# Side-chain replacements in a minibinder for an FMN reductase-like domain

The surface this binder covers combines a helix, the edge of a strand and several neighbouring loops. It belongs to a fungal NADPH-dependent FMN reductase-like domain-containing protein, and the binder is a helical miniprotein of 65 residues with a short C-terminal tail.

Target sequence: MSSPTPPSIGVILCSSRQPRVCPQIAAFVTETIETRTSPSPPDPHAAPPPPPPPPAHLHTIDLAAWNLPLFDEPNIPSQITAPSGYSRPHTRAWSQEVRKHAAFVFVLPQYNWGYPAVVKNAIDYLFHEWRGKPAMIVSYGGHGGGKAAGQLRQVLQGVRMHVAETMPALAFPSERFVLRASKGEELPLRGDEGIWRSERAVVREAFEELMALVSRR

Starting binder: MREEDFDEDEPMSDEEYREFKRLLSDEAFLERVYAGDPEGLTPLEYRVYFQIKALIKHLMENDYG

Predicted structure:
């Protein structure tokens, strides 16, 4: 059996506000996925560790940098099956970007009880580019962003994506970090002393589910 | 001013808003807010203290991070 090309996974930064911390949190997620701790010599009585996830290429998709105009296509996206069928150059470019990836990681803040408008706008432009593709959602916020994550999950299921059941909800551990995040300040996310060191396992679990869905395609 | 008399929905005056913006960058003042220690604040600082606490409460569900 020949070695397949590793799948490309788009890591979508679901925030366009400046200031923001979404890039730092996406870096935490990416680092967590890419840096599996080598298992210590196993306890001979412990169950075997789970297999490592398949190799994948993680590529950042920053919606702030994309700066898509508010949805402006004249035709219904579900009727368009190739990038050349879109009227606007920005839609053709966005379609080509989304088509490159086998699956997506949405790194998601909570704005006014839900997901930010920039995410819905990016989704609205396309249909077949999403259809059938796996996704996982990693939300963050004062309570972990769970309302935004649940609402986005419903939207992604509506465009026929397959959403990983594990949905990490990264809660800021104190008022200090909530306020620092709102200012876009650096958060202590790296290393064994990071505020979310204990959340790495659930992020890895969600990614294992994502890759299992990718393998079933 | 007591905390129960503070109305988080009342708009800030221009003076209050300028002080609010200034004190949001004042680490010593913010440490007072995190510690729940409003003792010895001027009347204006007292109002700003509660405005910042209200902001943090709002950000719990609307983090904008």

All structures and effects on binding described here are computational predictions, with none measured. Each step makes one replacement in the running best, beginning with the starting binder.

## 1. Y to W at position 64

Is the target predicted to be bound less tightly after replacing Y with W at position 64?

No, more tightly, and W64 joins the running best. Like tyrosine, this tail residue lies against target R17, Y111 and N112 and hydrogen-bonds to R17 through its backbone. A hydrogen bond to N112 disappears, while binder D63 gains contact with target P109 and Y140. The larger ring may fill the site better.

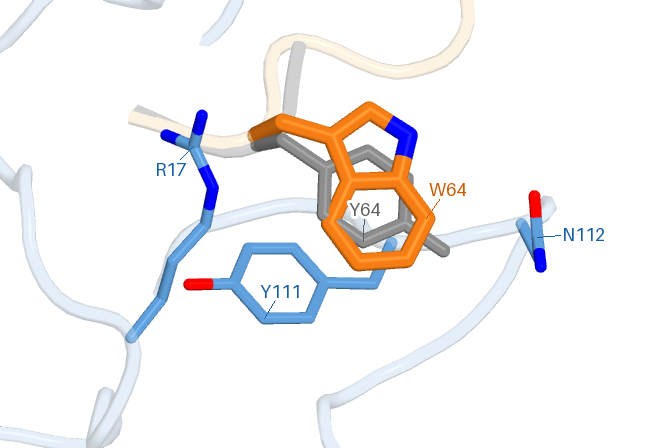
Y to W at position 64, with the old side chain gray, the new one orange, and target R17, Y111 and N112 blue. These views use one predicted model apiece and draw its polar contacts as dashes; the text counts only contacts that most of the models share.

## 2. G to E at position 65

How would predicted binding shift with G to E at position 65?

It would likely weaken. The terminal glycine makes backbone hydrogen bonds with target V21, C22 and Y140. Glutamate instead hydrogen-bonds to S15, Y111 and Y140 and lies near R17 and R20. These new contacts apparently fail to repay the lost backbone bonds and the cost of confining a charge.

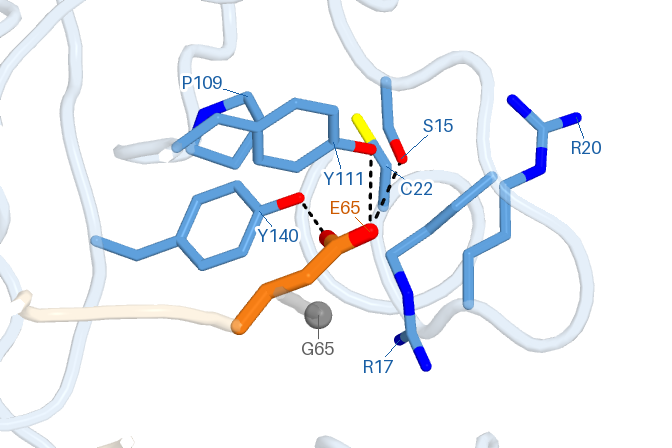
G to E at position 65, with target S15, R17, R20, C22, P109, Y111 and Y140.

## 3. L to P at position 59

Is L to P at position 59 predicted to strengthen or weaken binding?

It is predicted to weaken it greatly. L59, in the binder's third helix, rests on target V178, L179 and S182. With proline, no reliable bound arrangement emerges. Proline lacks a backbone NH and probably disrupts the helix leading into the tail.

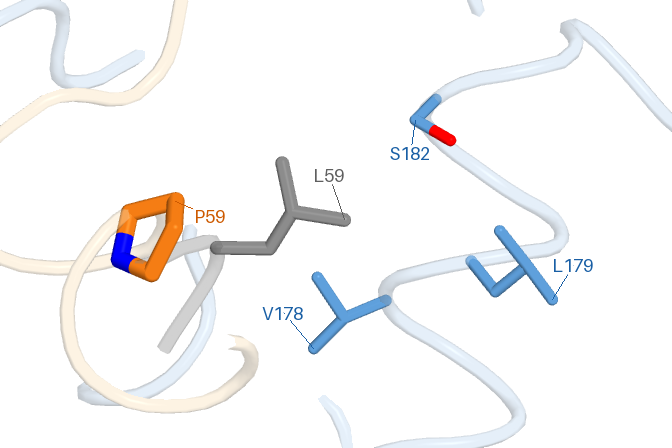
L to P at position 59, with target V178, L179 and S182.

## 4. G to R at position 65

Is the modelled interaction likely to be reinforced by G to R at position 65?

No, it is likely to be badly undermined. Arginine gives up glycine's backbone bonds and reaches target F172, A181 and S182. This largely nonpolar pocket offers no acidic partner, which may explain the penalty.

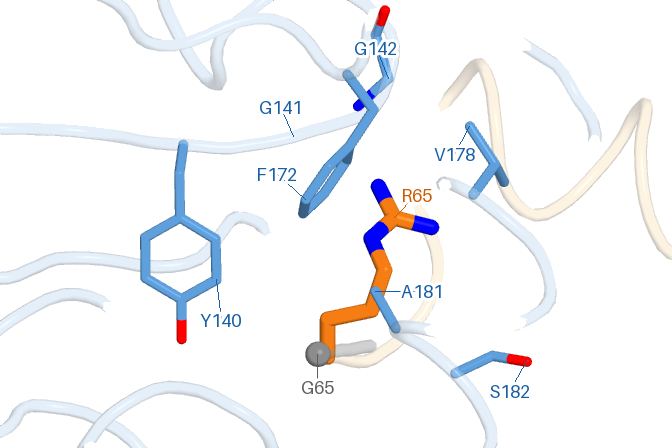
G to R at position 65, with target Y140, G141, G142, F172, V178, A181 and S182.

## 5. E to H at position 61

With E to H at position 61, should the binder hold the target less or more avidly than the running best?

About equally avidly, by prediction, so E61 stays. In the third helix, glutamate hydrogen-bonds to target H143 and forms a salt bridge with K147. Histidine trades these for contact with the rings of W113 and H143, apparently an even exchange.

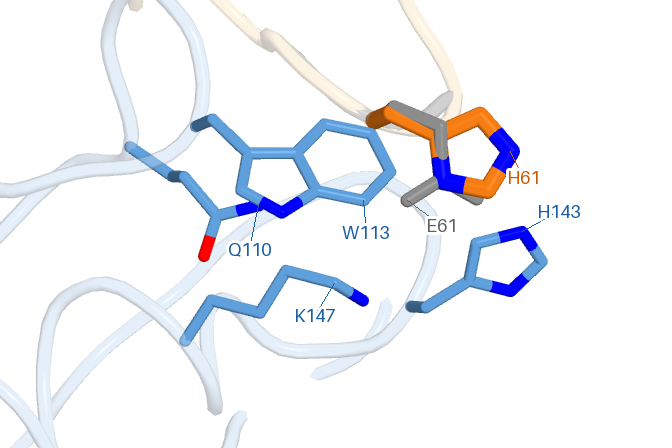
E to H at position 61, with target Q110, W113, H143 and K147.

## 6. G to F at position 65

Will the modelled target be bound less tightly after G to F at position 65?

No, more tightly, and F65 is carried forward. Phenylalanine keeps the backbone bond to target V21 and settles among Y140, G141, F172, V178, A181 and S182. An uncharged side chain plausibly suits this pocket, which glycine leaves empty. Elsewhere, binder K53 gains a salt bridge with target E175.

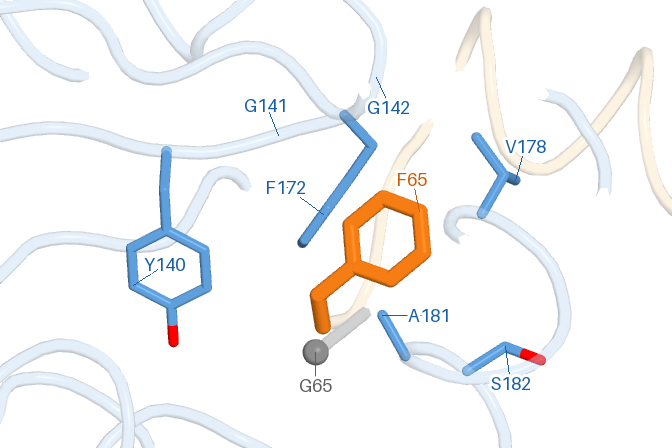
G to F at position 65, with target Y140, G141, G142, F172, V178, A181 and S182.

## 7. F to Q at position 65

How would binding be expected to shift with F to Q at position 65?

It would probably not shift, and F65 stays. Glutamine touches only target F172, A181 and S182, and both the V21 bond and binder K53's salt bridge vanish. Arginine reaches the same residues yet fares much worse, suggesting that neutrality matters more than an aromatic ring.

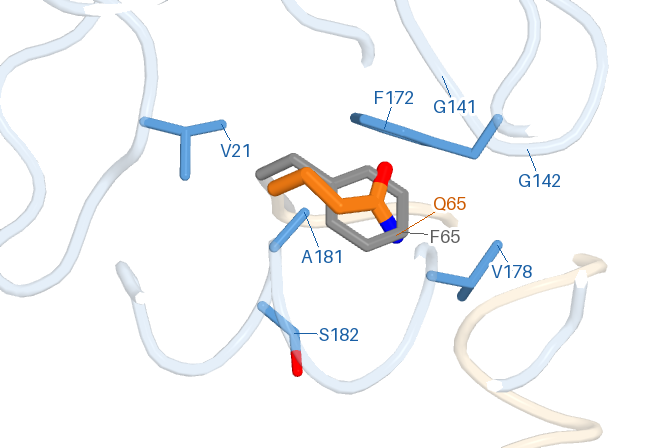
F to Q at position 65, with target V21, G141, G142, F172, V178, A181 and S182.

## 8. L to F at position 30

Does L to F at position 30 strengthen or weaken predicted binding?

It weakens it sharply. Both side chains reach from the binder's second helix to target L179, but with phenylalanine, binder Y34 loses its own contact with L179 and K53 loses its salt bridge. The ring may crowd a closely fitted patch.

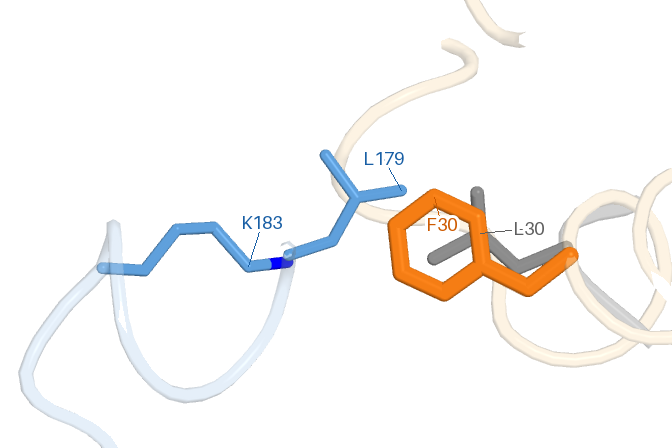
L to F at position 30, with target L179 and K183.

## 9. L to G at position 30

Is the computed interaction reinforced by L to G at position 30?

No, it is likely undermined. Glycine has no lasting contact with the target, so leucine's hydrophobic contact with L179 is gone. Its flexibility may also loosen the helix.

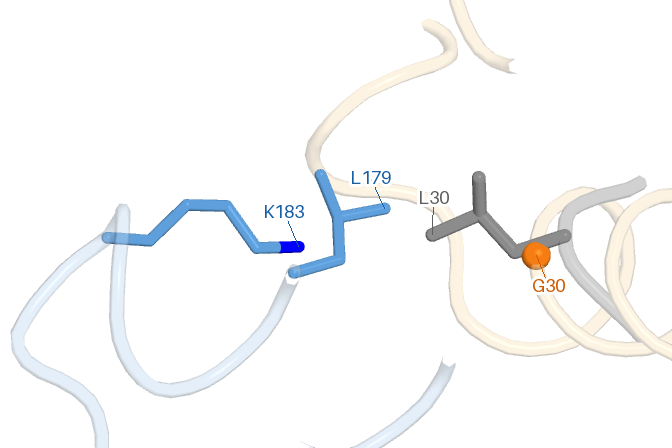
L to G at position 30, with target L179 and K183.

## 10. E to D at position 27

Is the variant with E to D at position 27 predicted to bind less or more avidly than the running best?

About equally avidly, and E27 is retained. Neither acid, in the second helix, touches the target consistently, so shortening the side chain probably has little to disturb.

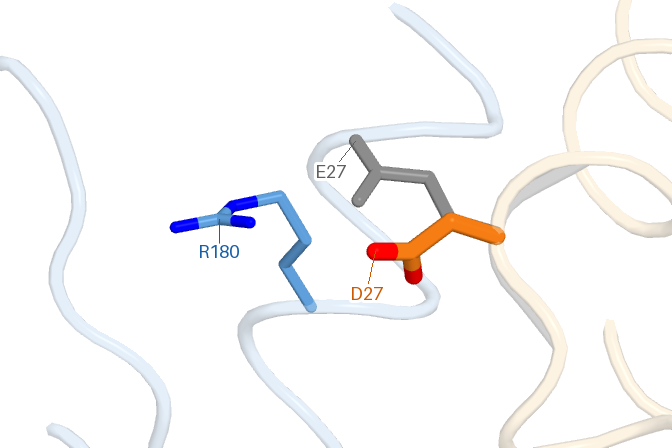
E to D at position 27, with target R180.

## 11. D to N at position 63

Is the target expected to be bound less tightly after D to N at position 63?

Yes, far less tightly. In the tail, aspartate hydrogen-bonds to target Q110 and the backbone of G142. Asparagine instead bonds to the backbones of Q110 and Y140, and binder residues 61 and 62 lose backbone bonds to target W113 and N112. Swapping a hydrogen-bond acceptor for a donor may rearrange the tail unfavorably.

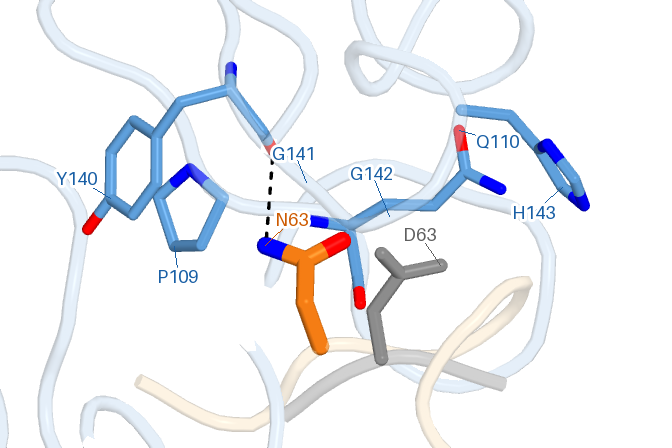
D to N at position 63, with target P109, Q110, Y140, G141, G142 and H143.

## 12. Y to Q at position 34

What happens to modelled binding if the binder takes on Y to Q at position 34?

It would likely weaken a great deal. From the second helix, tyrosine covers target E175, R176 and L179, whereas glutamine reaches only R176. The salt bridges from binder E31 to R176 and K53 to E175 also go. The broad ring probably steadies this whole patch.

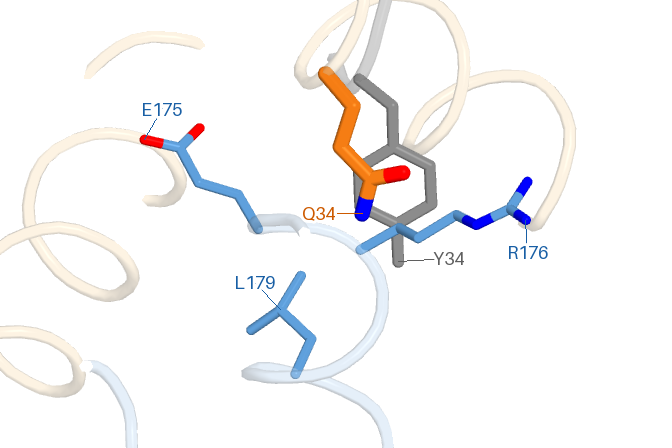
Y to Q at position 34, with target E175, R176 and L179.

## 13. L to V at position 55

Is L to V at position 55 predicted to strengthen or weaken binding?

Neither; predicted binding stays about the same, and L55 remains. Leucine in the third helix touches target L179, which the shorter valine only grazes. This contact appears to be peripheral.

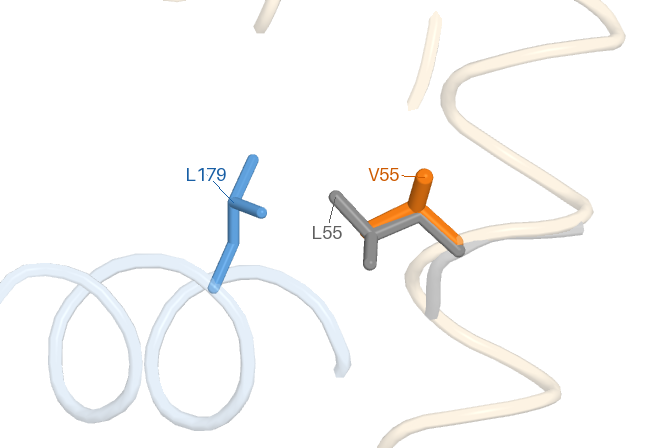
L to V at position 55, with target L179.

## 14. L to A at position 30

Is the predicted interaction reinforced by L to A at position 30?

No, it is likely undermined. Alanine falls short of target L179, and binder K53's salt bridge is lost. Since alanine favors helices, flexibility alone seems an unlikely explanation for the glycine result. Leucine appears to have the size this spot needs.

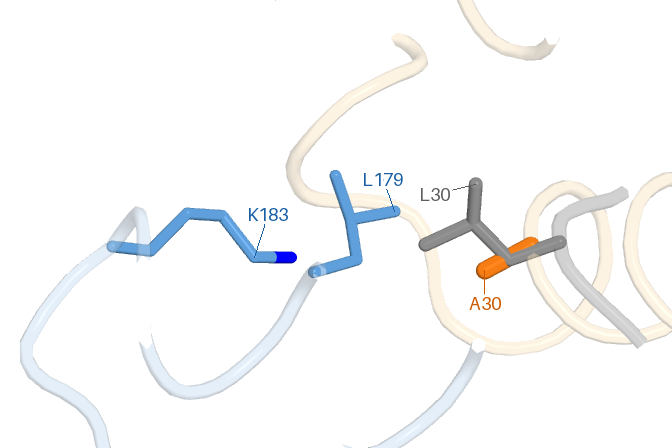
L to A at position 30, with target L179 and K183.

## 15. D to P at position 63

Would D to P at position 63 give less or more avid binding than the running best?

Less avid binding is predicted. Proline lies against target P109, Q110 and G141 but loses aspartate's hydrogen bonds, and binder L59 leaves target V178 and S182. This again suggests that the carboxylate positions the tail, though the contacts do not explain why asparagine costs more.

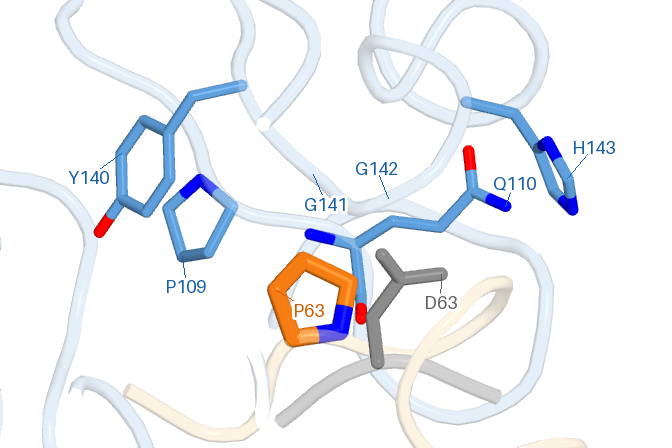
D to P at position 63, with target P109, Q110, Y140, G141, G142 and H143.

## 16. N to F at position 62

Is the target computed to be bound less tightly after N to F at position 62?

No, more tightly, and F62 enters the running best. At the end of the third helix, the backbone bond with target N112 persists, while a hydrogen bond to W113 gives way to contact with its ring. Binder E61 now rests on W113 too. Covering this aromatic surface probably outweighs the lost bond.

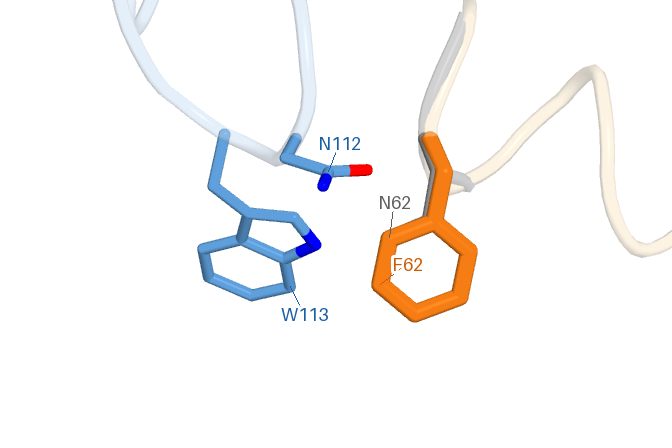
N to F at position 62, with target N112 and W113.

## 17. F to P at position 65

How would computed binding shift with F to P at position 65?

It would likely weaken greatly. Proline touches only target F172 and A181 and loses the V21 bond. Glutamine sheds that bond without penalty, so proline's rigid backbone is a more plausible cause.

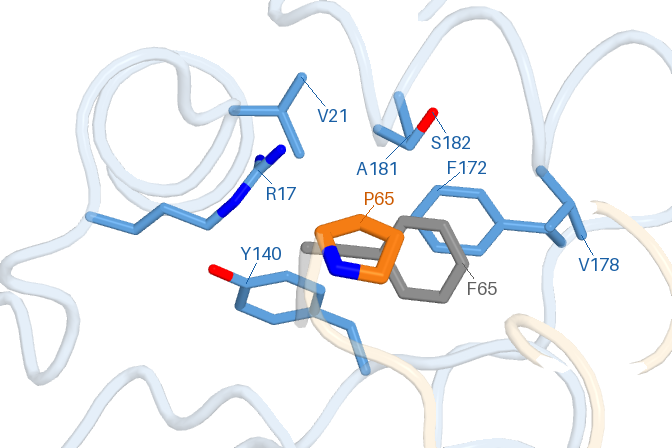
F to P at position 65, with target R17, V21, Y140, F172, V178, A181 and S182.

## What this target wants from a binder

The best design overall comes from step 16 and combines N to F at position 62, Y to W at position 64 and G to F at position 65. It is predicted to bind far better than the starting binder, with a confidently modelled interface.

Final binder: MREEDFDEDEPMSDEEYREFKRLLSDEAFLERVYAGDPEGLTPLEYRVYFQIKALIKHLMEFDWF

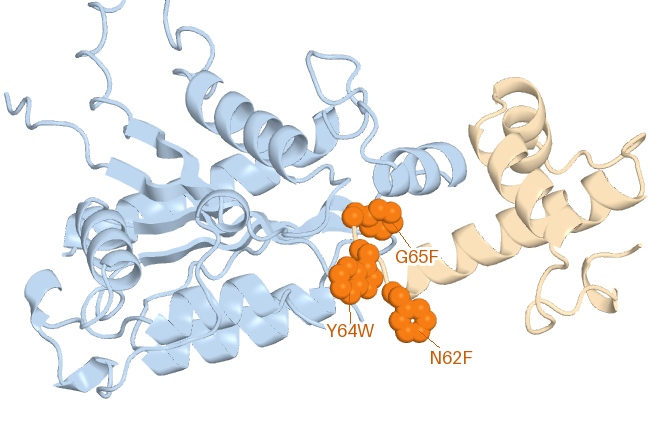
The final complex, with the target pale blue, the binder pale orange and side chains that differ from the start as orange spheres.

Around the binder's tail, the predictions favor F62 against target W113, W64 against R17, Y111 and N112, and D63 hydrogen-bonding to Q110 and G142. Position 65 does best with a sizeable neutral side chain, F or Q, beside target F172, A181 and S182.

Against the target's helix, they favor a medium-sized hydrophobic residue at binder position 30 and the broad ring of Y34, both meeting L179, with L59 resting on V178 and S182. Binder positions 27, 55 and 61 tolerate the replacements tried.

The predictions argue against a charged side chain at position 65, proline at 59, 63 or 65, a bulkier or much smaller residue at 30, and an amide in place of Y34 or D63.